# Designing a minibinder against a phage integrase family protein

The target was a phage integrase family protein from Oxalobacteraceae.

Target sequence: MNRIPREWLKLTYHRPRIILNGLRRIQCGGQLNGLPYTIAALRTRELKPFLEGRQAALFCHGIGTRIGREVSFALFESADYDIVARYEDGGVMRMVPVQLKELPPSAVNSNVDLQQILDKLGKKLPDSKDLVVAIHLNRDIQGLHTEGLRIPTGFGQIWLYGGKNHTQQAWSLIGDLLKNSNLVSDFHYPSDMIYSAMWQQDIIGRCLGSISLSFGLNPICQ

Starting binder sequence: KMSLAEIILLLIEEIPPDDEEFEKFFLSFLRFLKKKEDDDDDFDFGLTDEFIEEIKRRIRRRR

All structures and binding effects described here were computed, not measured.

## The binder's helices and their target contacts

The first mutant changed binder phenylalanine 22 to lysine and ranked far lower than the starting design. From helix 2, Phe22 had nestled against target Ile18, Ile19, Gly22, Leu23 and Ile26. With lysine, the binder could not be placed reliably, probably because burying a charge in this nonpolar patch was too costly. Phe22 stayed.

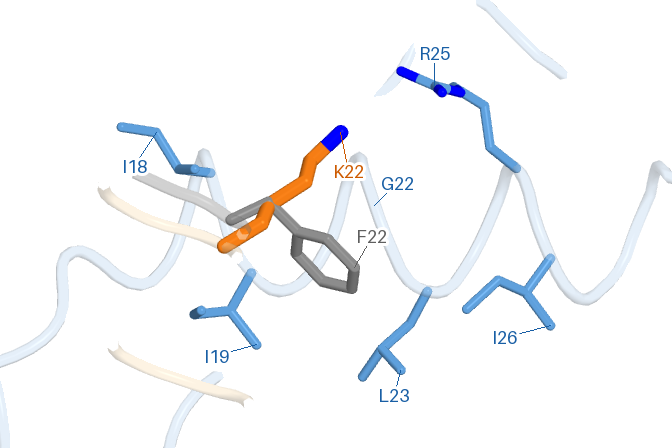
Binder phenylalanine 22 (gray) to lysine (orange), with target Ile18, Ile19, Gly22, Leu23, Arg25 and Ile26 in blue. Here and below, any dashes link polar atoms that lie close in one sampled model; some don't hold up in repeat predictions, and the text doesn't count them.

Mutating leucine 10 to arginine in binder helix 1 left the ranking about the same. Leucine had only grazed target Gln31 and Leu35, whereas arginine hydrogen-bonded to the Gln31 backbone. Competition from water may have made that bond worth little, and the mutation was not kept.

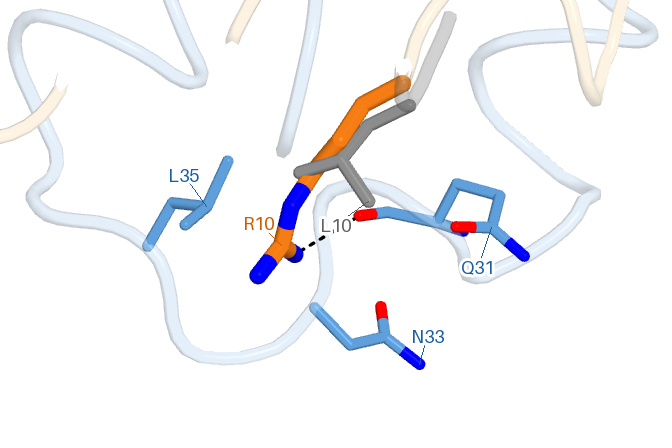
Binder leucine 10 to arginine, with target Gln31, Asn33 and Leu35.

Predicted affinity also held steady for lysine 36 to arginine in binder helix 2. Both side chains formed a salt bridge with target Glu77, suggesting that either positive group served. Lysine was retained.

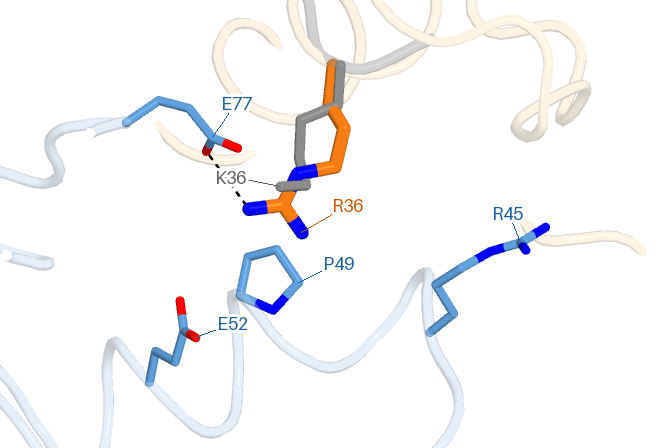
Binder lysine 36 to arginine, with target Arg45, Pro49, Glu52 and Glu77.

## The loops near target Arg25 and Arg45

Changing binder aspartate 18 to glutamate made no real difference and was set aside. Neither version of this loop residue touched the target consistently, so the longer side chain apparently found nothing to hold.

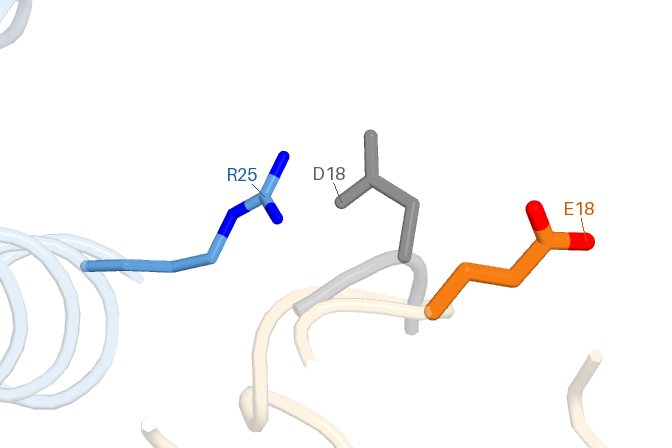
Binder aspartate 18 to glutamate, with target Arg25.

The mutant with binder phenylalanine 43 to threonine ranked about level with the start and was not adopted. The ring had rested on target Arg45, while threonine made no lasting contact, implying that this loop interaction contributed little.

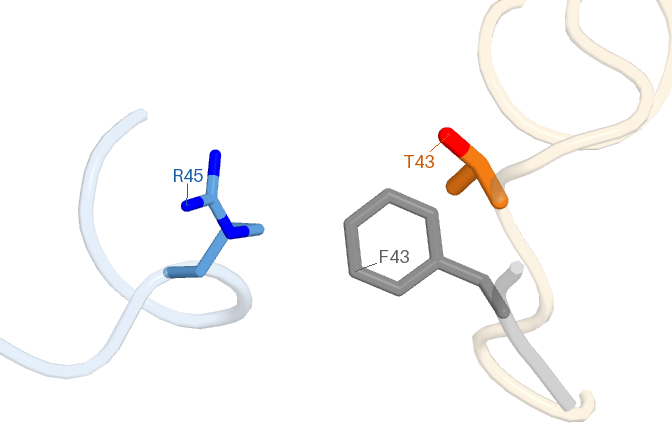
Binder phenylalanine 43 to threonine, with target Arg45.

Two binder mutations together, proline 16 to alanine and phenylalanine 32 to isoleucine, left predicted affinity essentially unchanged. In the loop, alanine lost proline's contacts with target Gly22 and Arg25. In helix 2, isoleucine still met target Leu75 and Glu77 and added Pro49 and Phe76. The binder also shifted, rearranging its helix 1 contacts, so gains and losses may have cancelled. Neither mutation was kept.

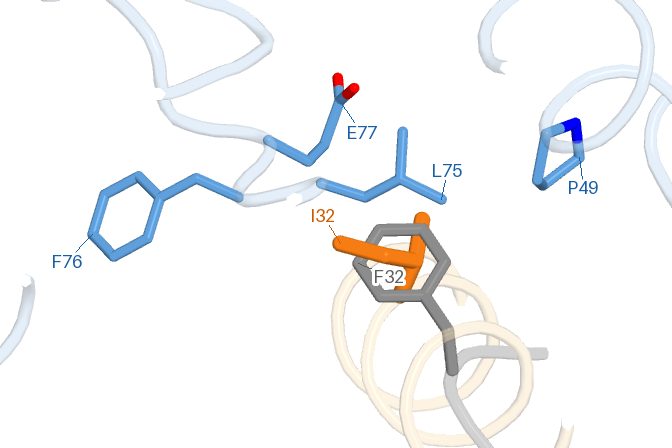
Binder phenylalanine 32 to isoleucine, with target Pro49, Leu75, Phe76 and Glu77.

With binder proline 16 to aspartate, predicted affinity rose sharply. Aspartate gave up the contact with target Gly22 but stayed against Arg25, and binder Lys24 newly reached target Thr12. A negative charge beside the positive arginine plausibly helped, although no salt bridge was modelled. Removing proline may also have relaxed the loop. This mutant became the best design so far.

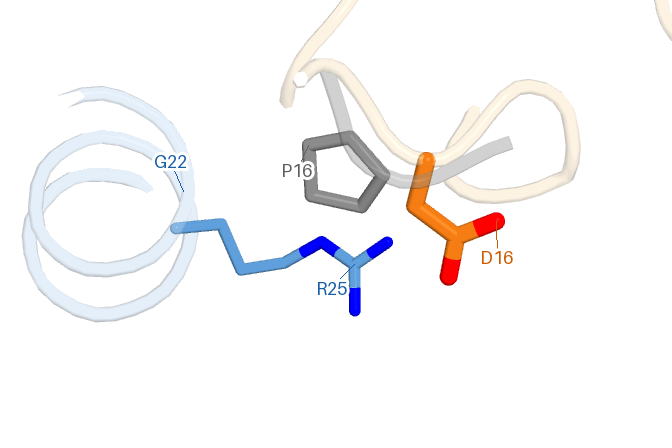
Binder proline 16 to aspartate, with target Gly22 and Arg25.

Built on that design, a mutant combining aspartate 16 to serine and phenylalanine 43 to leucine ranked lower. Serine still touched target Arg25 and leucine still touched target Arg45, but binder Lys24 parted from target Thr12. Because position 43 had tolerated threonine, losing the charge at 16 seemed the likelier cause, though neither mutation was tried alone. Both were discarded.

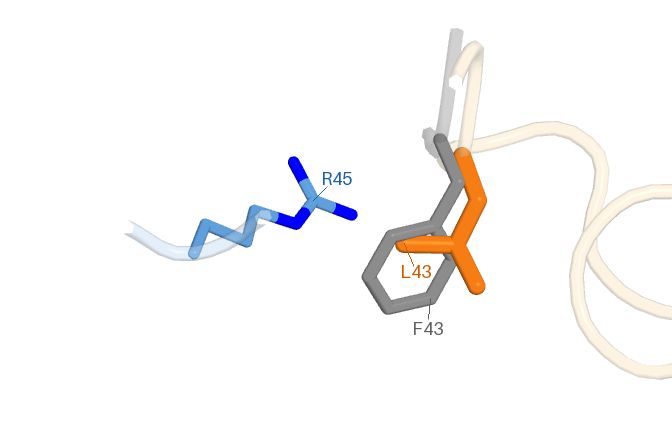
Binder phenylalanine 43 to leucine, with target Arg45.

## The binding face of helix 2

Changing binder glutamate 21 to tyrosine and phenylalanine 32 to tyrosine made predicted affinity fall. Tyr21 remained against target Ile18 but could not form glutamate's salt bridge with target Arg15. Tyr32 kept its contacts with target Leu75 and Glu77, added Pro49 and hydrogen-bonded to Glu77. The lost salt bridge may have outweighed those additions, although binder Leu4 also lost touch with target Leu47. The pair was dropped.

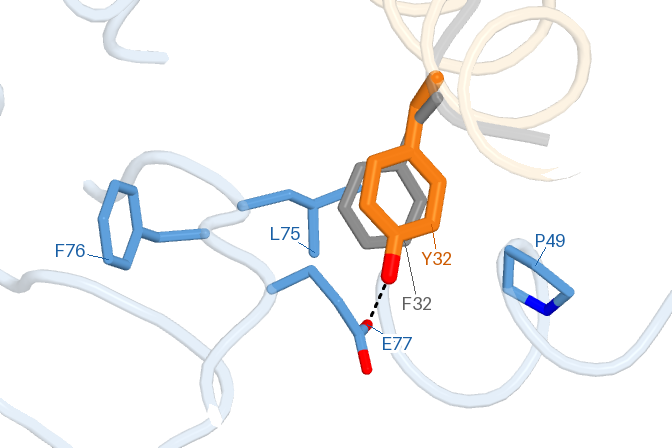
Binder phenylalanine 32 to tyrosine, with target Pro49, Leu75, Phe76 and Glu77.

The binder mutant carrying phenylalanine 22 to threonine and phenylalanine 25 to threonine ranked far lower and was rejected. Phe22 had covered the target's nonpolar patch from Ile18 to Ile26, and Phe25 had lain against target His14, Ile19 and Phe73. No dependable binding arrangement emerged without them. Small, polar threonines probably could not cover this surface, consistent with the earlier lysine result, but Phe25's share of the loss remained unknown.

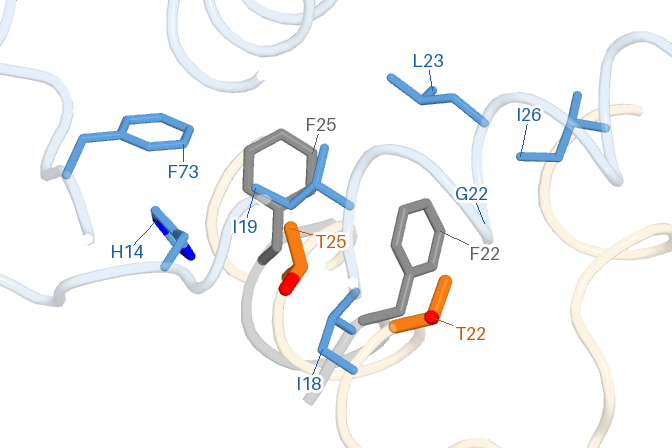
Binder phenylalanines 22 and 25 to threonine, with target His14, Ile18, Ile19, Gly22, Leu23, Ile26 and Phe73.

## Around the ends of helix 1

Mutating binder glutamate 14 to glycine raised predicted affinity. Glutamate had leaned on target Ile26, Gly29 and Gln31, whereas glycine only brushed Arg25, Ile26 and Gln31. Elsewhere, binder Leu10, Leu11 and Phe32 gained contacts with target Leu35, Phe50 and Phe76, respectively, while binder Lys24 left target Thr12. A small, flexible residue at the helix end may have let neighboring surfaces settle together. Gly14 joined Asp16 in the best design so far.

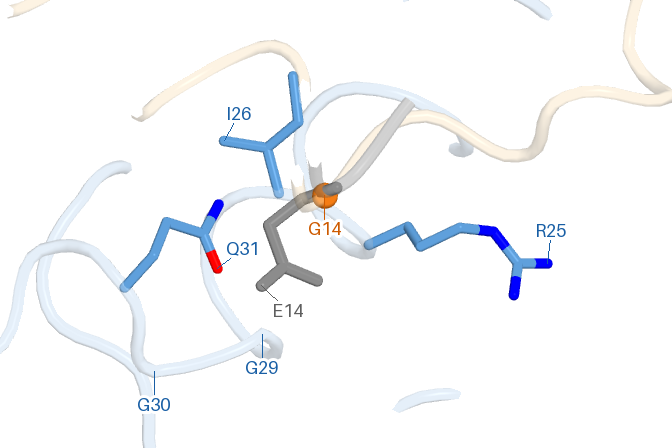
Binder glutamate 14 to glycine, with target Arg25, Ile26, Gly29, Gly30 and Gln31.

Changing lysine 1 to glycine, at the binder's tip, hardly moved the ranking. Neither residue had a stable target contact, and the separation of binder Leu10 from target Leu35 carried no evident cost. Lys1 stayed.

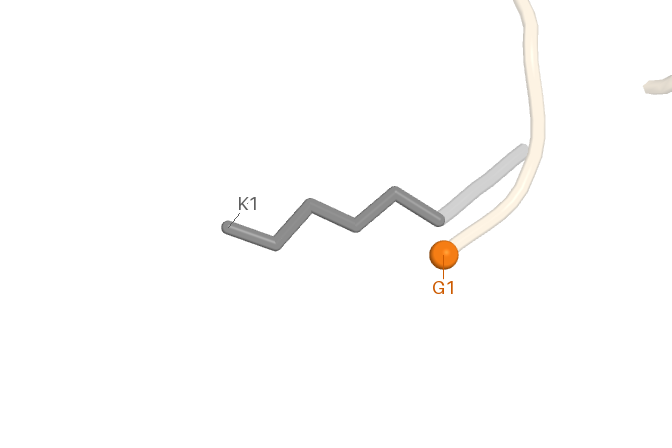
Binder lysine 1 to glycine, with no target residue near enough to draw.

When binder isoleucine 15 to threonine was paired with phenylalanine 26 to isoleucine, the mutant ranked lower. Ile15, in the loop, had pressed against target Ile26, which threonine merely skimmed. The binder's new Ile26, in helix 2, still met target Phe50. Other contacts were reshuffled, including the loss of one between binder Phe29 and target Leu75. Reduced nonpolar bulk at either position could have been responsible, and neither mutation was carried forward.

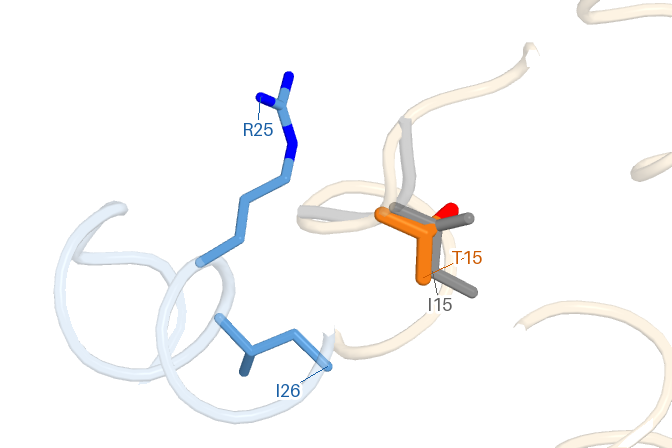
Binder isoleucine 15 to threonine, with target Arg25 and Ile26.

## The target surfaces around Phe50 and Gln31

Binder phenylalanine 29 to alanine, together with phenylalanine 45 to tryptophan, ranked higher. In helix 2, alanine retained contacts with target Pro49 and Phe50 but gave up Leu75. In the loop, tryptophan lay against target Glu46, as phenylalanine had. Binder Phe25 now reached target Phe50 and Gly53, and binder Lys24 regained target Thr12, although binder Leu11 left Phe50. Alanine may have let helix 2 sit closer, or tryptophan may have offered a broader surface; their effects were not separated. Both entered the best design so far.

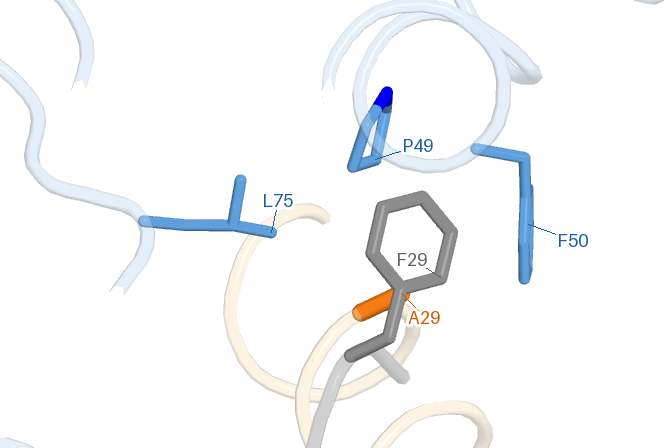
Binder phenylalanine 29 to alanine, with target Pro49, Phe50 and Leu75.

Combining binder leucine 10 to arginine with serine 28 to aspartate left predicted affinity about where it was. Arginine traded packing against target Leu35 for a hydrogen bond to the Gln31 backbone. In helix 2, aspartate touched and hydrogen-bonded to target His14, which serine had scarcely reached. These bonds perhaps only repaid the cost of displacing water, and the pair was not kept.

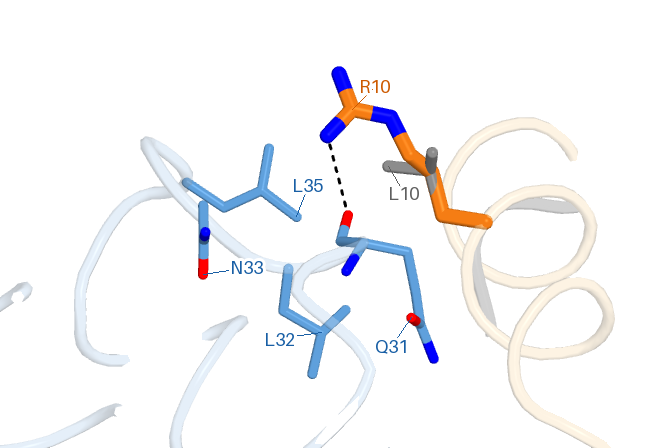
Binder leucine 10 to arginine in the double mutant, with target Gln31, Leu32, Asn33 and Leu35.

On its own, binder leucine 10 to arginine again ranked about level with the best design so far. Arginine stayed against target Leu35 and hydrogen-bonded to the backbones of Gln31 and Asn33. Binder Met2 also reached target Leu35, while binder Ile15 lost target Ile26. Extra hydrogen bonds again brought no net predicted gain, so Leu10 remained.

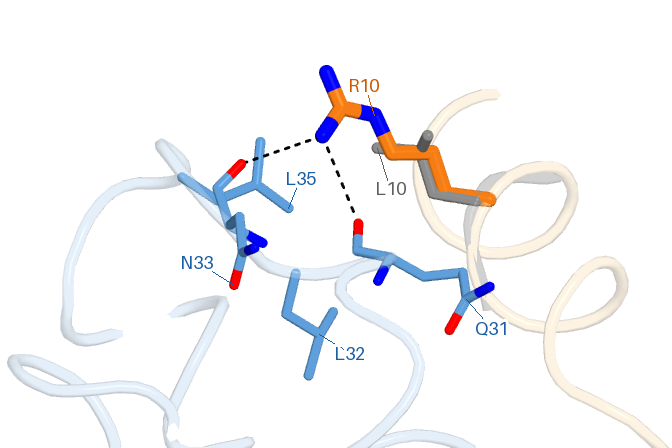
Binder leucine 10 to arginine, with target Gln31, Leu32, Asn33 and Leu35.

## The whole interface

The best design overall ranked far higher than the start and had a confidently predicted interface. It carried glutamate 14 to glycine, proline 16 to aspartate, phenylalanine 29 to alanine and phenylalanine 45 to tryptophan.

Final binder sequence: KMSLAEIILLLIEGIDPDDEEFEKFFLSALRFLKKKEDDDDDFDWGLTDEFIEEIKRRIRRRR

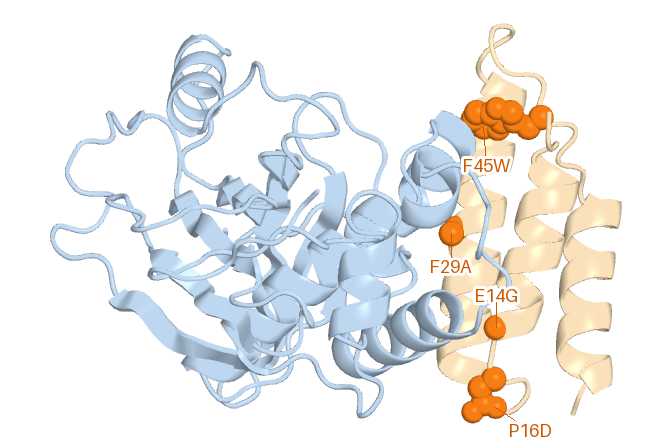
The final complex, with the target pale blue, the binder pale orange and side chains that differ from the start as orange spheres.

The predictions favored a binder with large nonpolar side chains at the center of its interface: Phe22 and Phe25 on the target patch around Ile19, supported by Ile15 against target Ile26 and Phe26 against target Phe50. Around these, they favored complementary charges, with binder Asp16 near target Arg25, Glu21 opposite target Arg15, and lysine or arginine at 36 opposite target Glu77. Less bulk suited binder position 14, as glycine, and position 29, as alanine, at least alongside Trp45.

Changes to avoid included a charge at binder position 22 and, judging from paired mutations, small polar residues in the nonpolar center or removal of the acids at 16 and 21. Added hydrogen bonds from positions 10 and 28 offered no predicted advantage.